# A nanobody against MlaB

The nanobody covers a mostly helical surface of MlaB, an ABC-type transporter component from Acidobacteriaceae. Hydrophobic side chains line this face, with glutamates and arginines among them.

Target sequence: MLKIERSSDGNVTTLHLIGRLQEEHIPELIREIEKSGSVIQISMAEVDLVDLAGIRFLARCRSEGIPLLNSSQYITEWIDKELL

Starting nanobody: QVQLQESGGGLVQPGGSLRLSCAASGSIVNADFAGWYRQAPGKQREPVAISFEDGSTLYAEPVKGRFTISRDNAQNKVYLQMNSLKPEDTAVYYCWLLILRRIRSSWGQGTQVTVSS

Predicted complex (target, then binder):
């Protein structure tokens, strides 16, 4: 189960991911990115698990300039590997 | 901004097939996501199939194994092959793309697909 919470400081919108980011959640996350406008970042602080589809999605986001905050070492290393 | 125009919708019998086509007014090579959404009467628009820039794809569970998305970057087109159609696939189908760098999305006007005996 994934919950997406939004917060904003007036300039940057943060999408807070809570729980598990899996393939079936990616369309919802895409929609939340669209709704947030052009300046966003993604918080991974409360993410318990990410599957391969989730990792590939996050790697694409990061490569296009969307910061990933508070990503665990394991997830960060996996994302780095997928960008090779 | 890229403009999208769908074609290929229509009336078809259950078990039949349709191929939807989406023509883009500009290059789709840089679109991080391109895909198809649908909206049935009285329901919210929902994702059907999404193609990533790297060639990977995602399908909604109800269409897995029956629908196939593809891109033609040379022709700036996105396709949805729909096989084994069911009455519950009846909806307006929308072509869509998203460029993450600027959080820029484009939507087509929609094409009606009706599956009925």
């Amino acid at each position: 189960m994934l919950k997406i919470e939004r917060s904003s400081d007036g300039n940057v919108t943060t999408l807070h991911l809570i729980g598990r980011l899996q393939e079936e959640h990616i369309p919802e996350l895409i929609r939340e990115i669209e709704k947030s406008g052009s300046v966003i970042q993604i918080s991974m602080a409360e993410v318990d698990l990410v599957d391969l589809a989730g990792i590939r999605f996050l790697a694409r986001c990061r490569s296009e300039g969307i910061p990933l905050l508070n990503s665990s070492q394991y997830i960060t290393e996996w994302i780095d590997k997928e960008l090779l | 901004q890229v403009q999208l125009q769908e074609s290929g919708g229509g009336l078809v019998q259950p078990g039949g097939s349709l191929r939807l086509s989406c023509a883009a007014s500009g290059s789709i090579v840089n679109a991080d996501f391109a895909g198809w959404y649908r909206q049935a009467p009285g329901k919210q628009r929902e994702p059907v199939a999404i193609s990533f820039e790297d060639g990977s794809t995602l399908y909604a569970e109800p269409v897995k194994g029956r629908f196939t998305i593809s891109r033609d970057n040379a022709q700036n087109k996105v396709y949805l092959q729909m096989n084994s159609l069911k009455p519950e696939d009846t909806a307006v189908y929308y072509c869509w793309l998203l460029i993450l760098r600027r959080i820029r999305s484009s939507w087509g006007q929609g094409t009606q697909v009706t599956v009925s005996s």

Residues are numbered sequentially along each chain, not by an antibody scheme. All structures and effects on binding are computed, not measured. Each candidate mutates the nanobody and is compared with the current lead, initially the starting sequence.

## Phe52 to Arg

Changing Phe52 to Arg in CDR2 greatly reduces predicted binding. The phenylalanine rests against target Phe57, whereas the mutant has no reliable placement. A positive charge probably suits this hydrophobic spot poorly, especially near target Arg56 and Arg60.

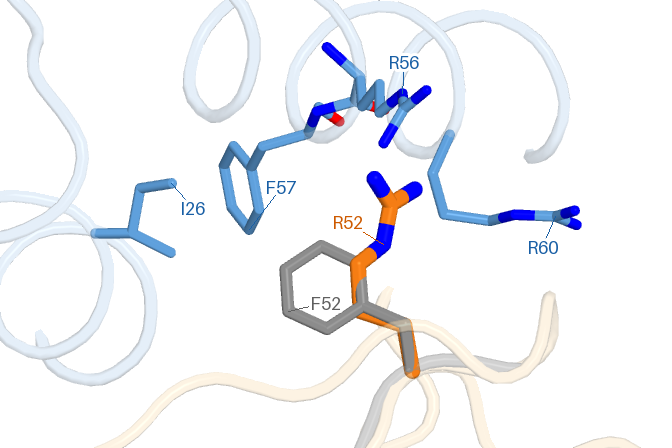
Phe52 to Arg is overlaid on the earlier pose near target Phe57 and Arg60, with the old side chain gray, the new one orange and target residues blue. In every panel, a dashed line is a polar contact in that particular model; some don't hold up in repeat predictions, and the text doesn't count them.

## Asp32 to Trp, Ile103 to Ser

Asp32 to Trp (CDR1) with Ile103 to Ser (CDR3) is predicted to be very damaging, leaving the docking uncertain. Tryptophan cannot replace the aspartate's salt bridge to target Arg60, and serine is too small to cover target Ile33, Glu34, Gly37 and Ser38 as isoleucine does. Either loss could be responsible.

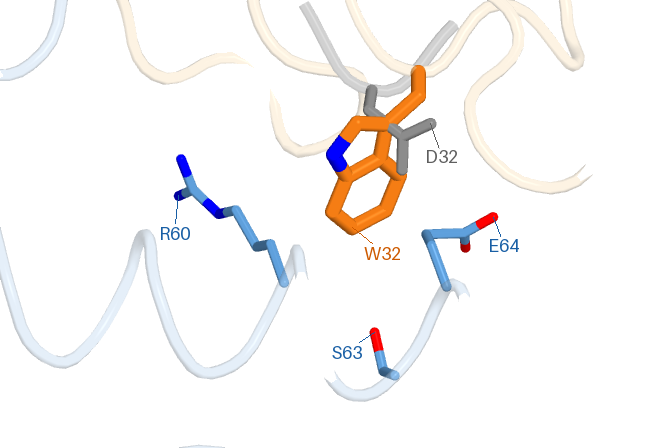
Asp32 to Trp is shown beside target Arg60, Ser63 and Glu64.

## Leu98 to Gly

With Leu98 to Gly in CDR3, the modelled interaction gets much weaker and no dependable complex emerges. The leucine lies against target Glu34. Glycine removes that packing and may also loosen the loop.

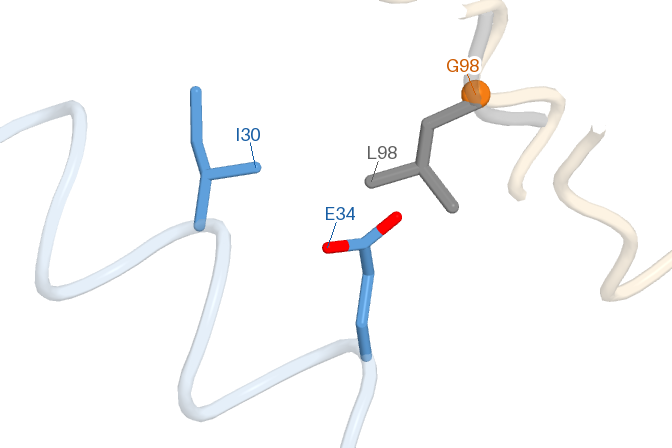
Leu98 to Gly is overlaid on the earlier pose near target Ile30 and Glu34.

## Leu100 to Tyr

Leu100 to Tyr, also in CDR3, comes out far behind in the prediction. Leucine nestles against target Arg60, Cys61 and Glu64, while the tyrosine candidate finds no convincing fit. The ring may be the wrong shape for this niche.

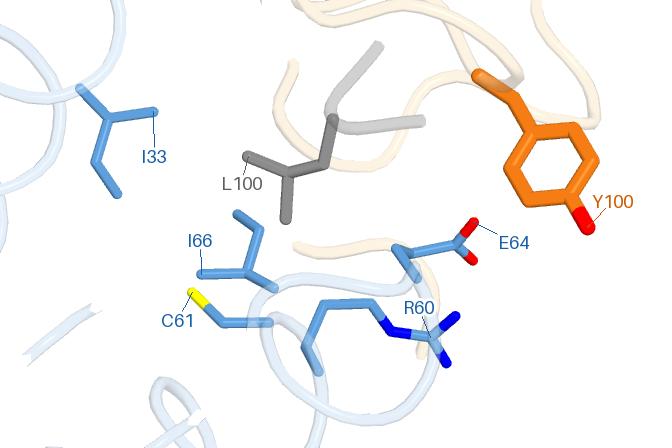
Leu100 to Tyr is overlaid on the earlier pose near target Arg60, Cys61 and Glu64.

## Leu58 to Arg, Ser105 to His

Predicted binding drops sharply for Leu58 to Arg (CDR2) with Ser105 to His (CDR3). Leucine contacts target Glu23 and Ile26, and serine hydrogen-bonds to target Glu34. Larger polar groups might disturb either site, but the mutant's position is too uncertain to tell.

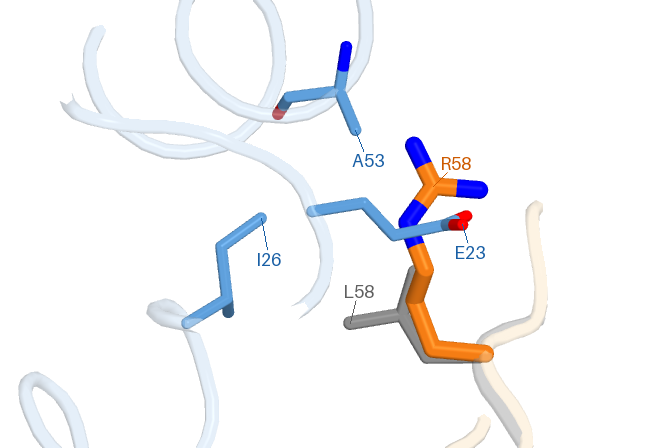
Leu58 to Arg is overlaid on the earlier pose near target Glu23 and Ile26.

## Leu58 to Met, Leu98 to His

Pairing Leu58 to Met with Leu98 to His is predicted to be very harmful, and the complex is poorly defined. Methionine keeps hydrophobic character opposite target Ile26, while histidine puts a polar ring where leucine meets target Glu34. Their separate effects are unknown.

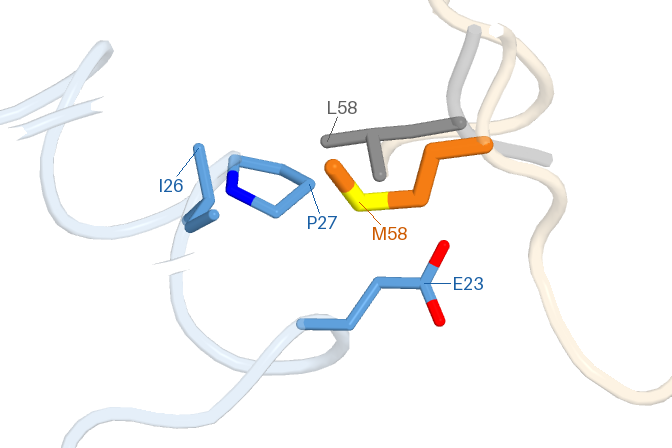
Leu58 to Met is shown beside target Glu23, Ile26 and Pro27.

## Asp32 to Ala, Thr57 to Arg, Leu100 to Tyr, Arg101 to Leu

Combining Asp32 to Ala, Thr57 to Arg, Leu100 to Tyr and Arg101 to Leu makes the modelled interaction far weaker, with no trustworthy docking. The changes remove Asp32's charge pairing with target Arg60 and that of CDR3's Arg101 with target Glu64. Thr57, in CDR2, only grazes target Glu23. Tyr100 is already damaging alone in the prediction, so the other mutations cannot be judged.

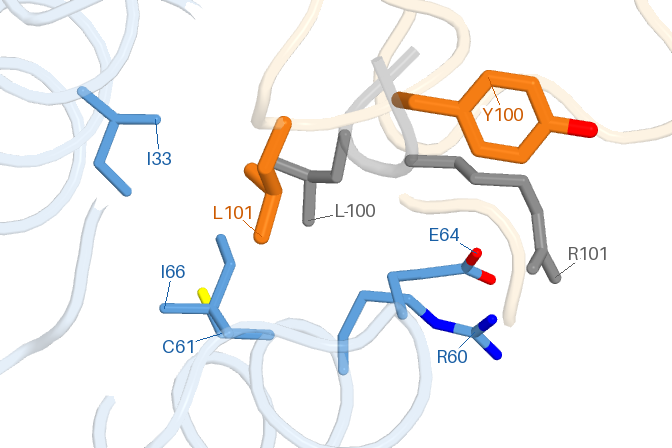
Arg101 to Leu and Leu100 to Tyr are overlaid on the earlier pose near target Arg60, Cys61 and Glu64.

## Phe52 to Met, Leu58 to Ile

Predicted binding is improved by Phe52 to Met with Leu58 to Ile, and this candidate becomes the current lead. Isoleucine keeps the leucine's contacts with target Glu23 and Ile26. Methionine gives up the ring's packing on target Phe57 and has no consistent partner in this model. Both residues stay hydrophobic, but the contacts do not explain the gain.

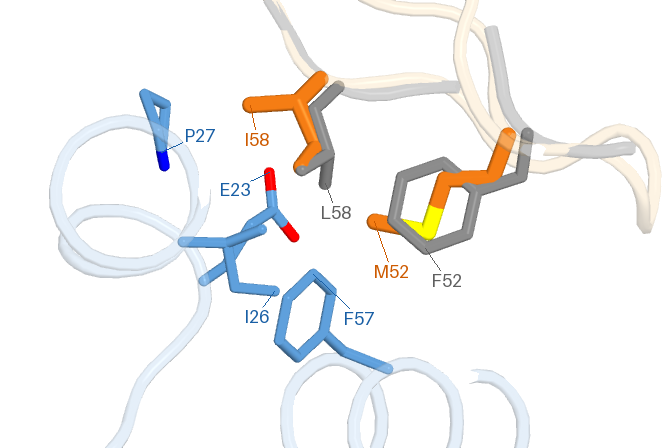
Leu58 to Ile and Phe52 to Met are shown with target Glu23, Ile26, Pro27 and Phe57.

## Leu100 to Val

Shortening Leu100 to Val greatly reduces predicted binding and leaves the nanobody without a clear placement. Valine may not reach far enough toward target Arg60, Cys61 and Glu64. Taken with the tyrosine result, this suggests a niche sensitive to size and shape.

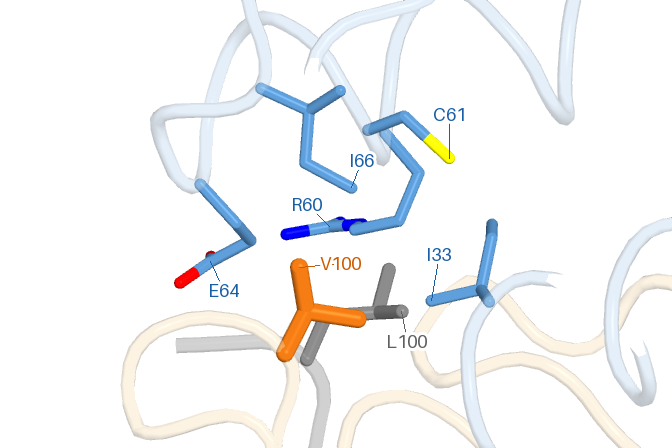
Leu100 to Val is shown beside target Arg60, Cys61 and Glu64.

## Ser56 to Leu

Ser56 to Leu in CDR2 is predicted to be advantageous and joins the current lead. Serine makes no lasting contact, whereas leucine reaches target Ala53. The gain plausibly comes from covering this small hydrophobic patch.

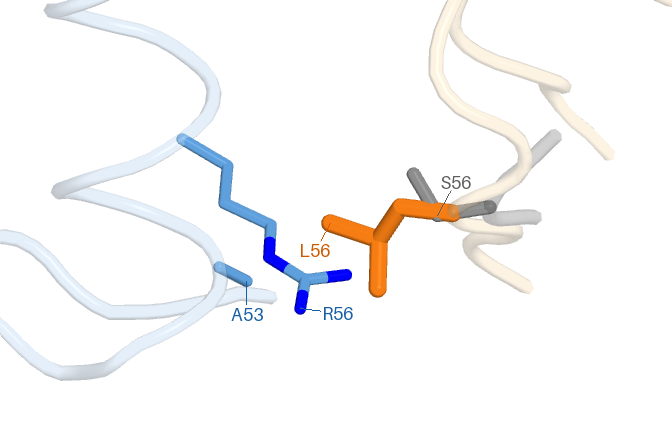
Ser56 to Leu is shown beside target Ala53 and Arg56.

## Asn30 to Gly, Ala34 to Val, Glu53 to Lys, Arg102 to Gly

The modelled interaction gets stronger with Asn30 to Gly, Ala34 to Val, Glu53 to Lys and Arg102 to Gly, and all four are carried forward. Neither CDR1 position, 30 or 34, engages the target before or after. In CDR3, Gly102 brushes target Ser38, where arginine had no regular contact.

In CDR2, Lys53 replaces a salt bridge to target Arg60 with a nearby like charge, normally a cost. However, the nanobody's Asp54 takes up the bridge, and its Arg101 now also packs against target Glu64. These shifts may compensate, though no single mutation can be credited.

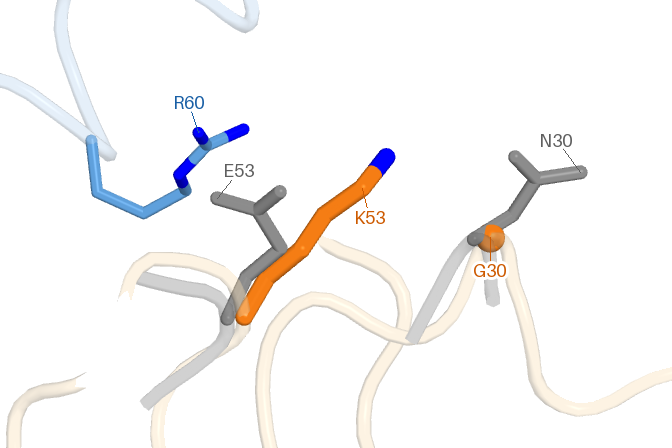
Glu53 to Lys and Asn30 to Gly are shown with target Arg60.

## Asp32 to Glu, Asp54 to Glu

Asp32 to Glu with Asp54 to Glu comes out behind in the prediction. Glu32 keeps the salt bridge to target Arg60 but stops packing on target Glu64, while Glu54 touches Arg60 without bridging to it. The nanobody's Leu100 and Ile103 also lose contact with target Arg60 and Glu34, respectively. The charges are unchanged, so side-chain length seems to matter.

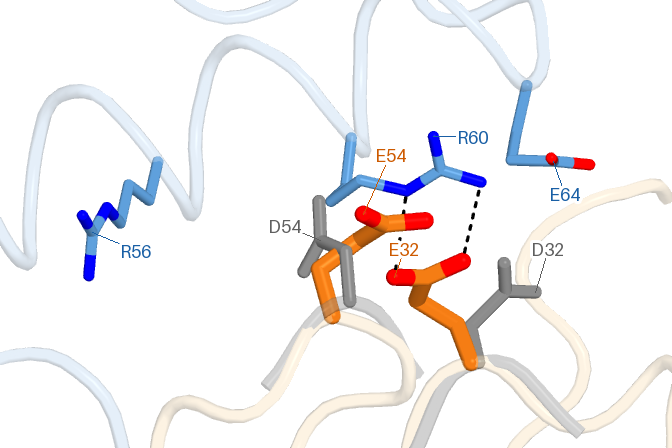
Asp32 to Glu and Asp54 to Glu are shown with target Arg56, Arg60 and Glu64.

## Asp54 to Thr, Leu100 to Lys, Arg101 to Phe, Gly102 to Glu

Together, Asp54 to Thr, Leu100 to Lys, Arg101 to Phe and Gly102 to Glu are predicted to be severely damaging, and the binding mode is unresolved. Threonine and phenylalanine cannot maintain the salt bridges to target Arg60 and Glu64. Lysine brings charge into the leucine's niche, and glutamate adds another near target Ser38. Any of these could contribute.

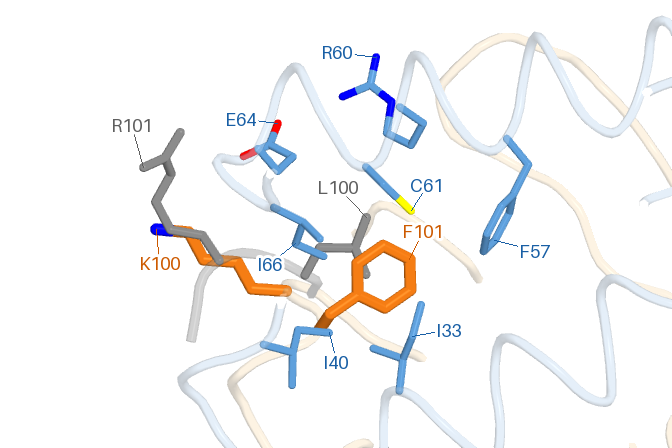
Arg101 to Phe and Leu100 to Lys are overlaid on the earlier pose near target Arg60, Cys61 and Glu64.

## Ile99 to Arg

Ile99 to Arg in CDR3 leaves predicted binding essentially unchanged and is not kept. Neither side chain holds a target contact, which probably explains the tolerance. The neighboring Leu100 picks up target Ile66 without evident benefit.

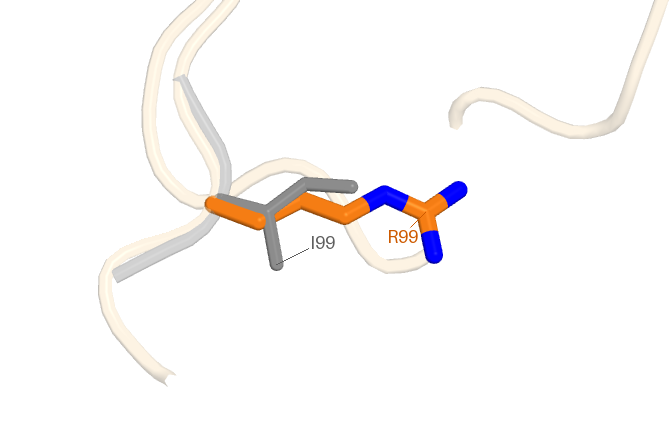
Ile99 to Arg is shown with no target residue close enough to draw.

## Phe33 to Tyr

Changing Phe33 to Tyr in CDR1 makes the modelled interaction much weaker. The ring still sits against target Ile30 and Phe57, but the nanobody's Met52 loses the packing it now has on target Arg56 and Arg60, and Arg101 stops packing on target Glu64. The added hydroxyl may fit this hydrophobic site badly and shift the surrounding loops.

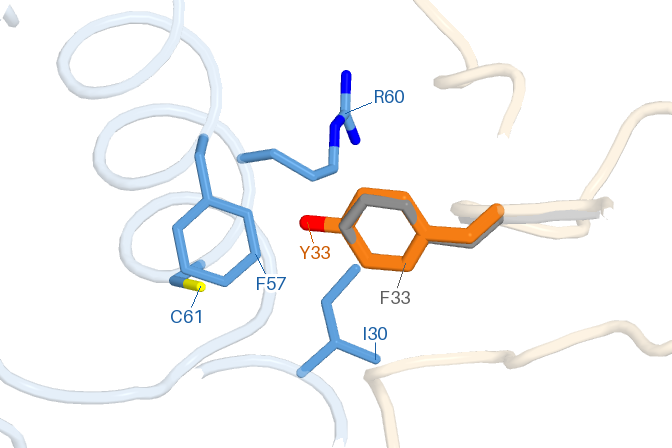
Phe33 to Tyr is shown beside target Ile30, Phe57, Arg60 and Cys61.

## Phe33 to Asn, Ile58 to Lys

Predicted binding falls steeply with Phe33 to Asn and Ile58 to Lys. The nanobody docks differently: position 33 leaves target Ile30 and Phe57 for Val39, and position 58 leaves target Glu23, Ile26 and Pro27 for Val12. Making both hydrophobic contacts polar likely removes support for the original arrangement.

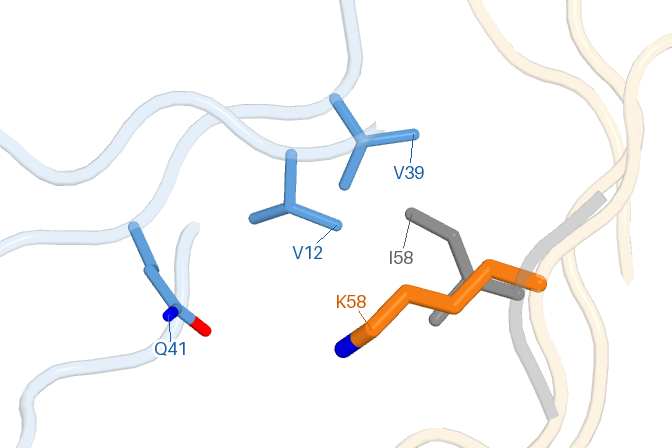
Ile58 to Lys is shown near target Val12, Val39 and Gln41, with the old binder overlaid on the new pose.

## Leu100 to Ile, Gly102 to Arg

Leu100 to Ile with Gly102 to Arg is predicted to be harmful. Isoleucine retains the leucine's contacts and adds target Ile66, and arginine, like glycine, only skims target Ser38. The nanobody's Arg101, however, loses its packing on target Glu64. Either mutation might have nudged the loop.

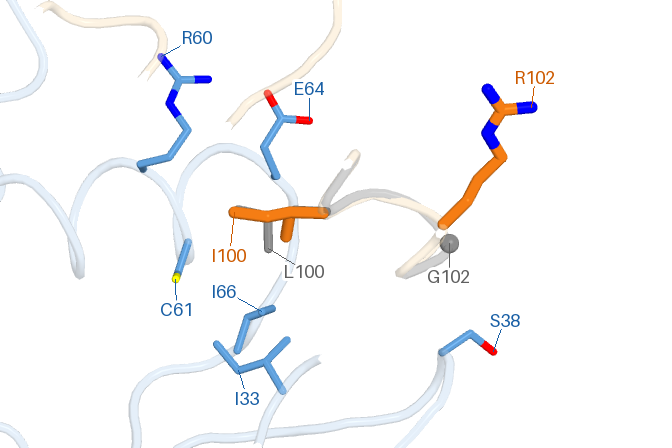
Leu100 to Ile and Gly102 to Arg are shown with target Ser38, Arg60, Glu64 and Ile66.

## The resulting design

The best design carries Asn30 to Gly, Ala34 to Val, Phe52 to Met, Glu53 to Lys, Ser56 to Leu, Leu58 to Ile and Arg102 to Gly. It comes out far ahead of the start in the prediction, with a confidently modelled interface.

Final nanobody: QVQLQESGGGLVQPGGSLRLSCAASGSIVGADFVGWYRQAPGKQREPVAISMKDGLTIYAEPVKGRFTISRDNAQNKVYLQMNSLKPEDTAVYYCWLLILRGIRSSWGQGTQVTVSS

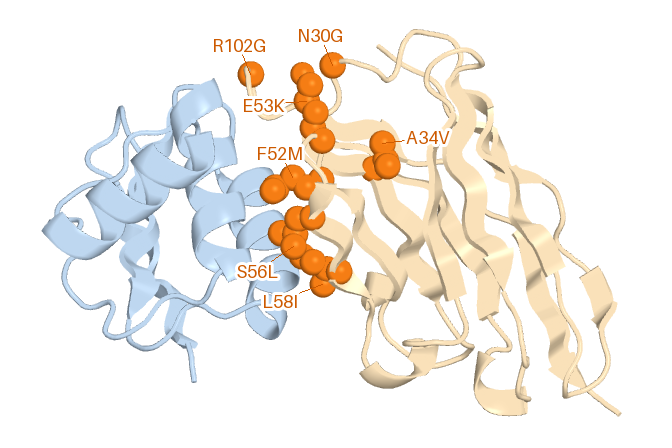
The final complex has the target in pale blue, the nanobody in pale orange and the side chains that differ from the start as orange spheres.

## What this target wants

The predictions favor well-fitted hydrophobic side chains across the helical face. On the nanobody, that means Phe33 against target Ile30 and Phe57, Leu98 against target Glu34, and Leu100 against target Arg60, Cys61 and Glu64. In CDR2, Leu56 covers target Ala53, while Met52 and Ile58, favored as a pair, reach target Phe57 and Ile26. Ile103 extends the CDR3 packing to target Ile33 and Ile40.

Polar contacts complete the modelled interface, though none is tested in isolation. The nanobody's Asp32 and Asp54 pair with target Arg60, its Arg101 with target Glu64, and its Trp96 and Ser105 hydrogen-bond to target Glu34.

The predictions argue against polar groups at nanobody position 33, arginine at 52, glycine at 98, a shorter or aromatic residue at 100, and lengthening both aspartates together.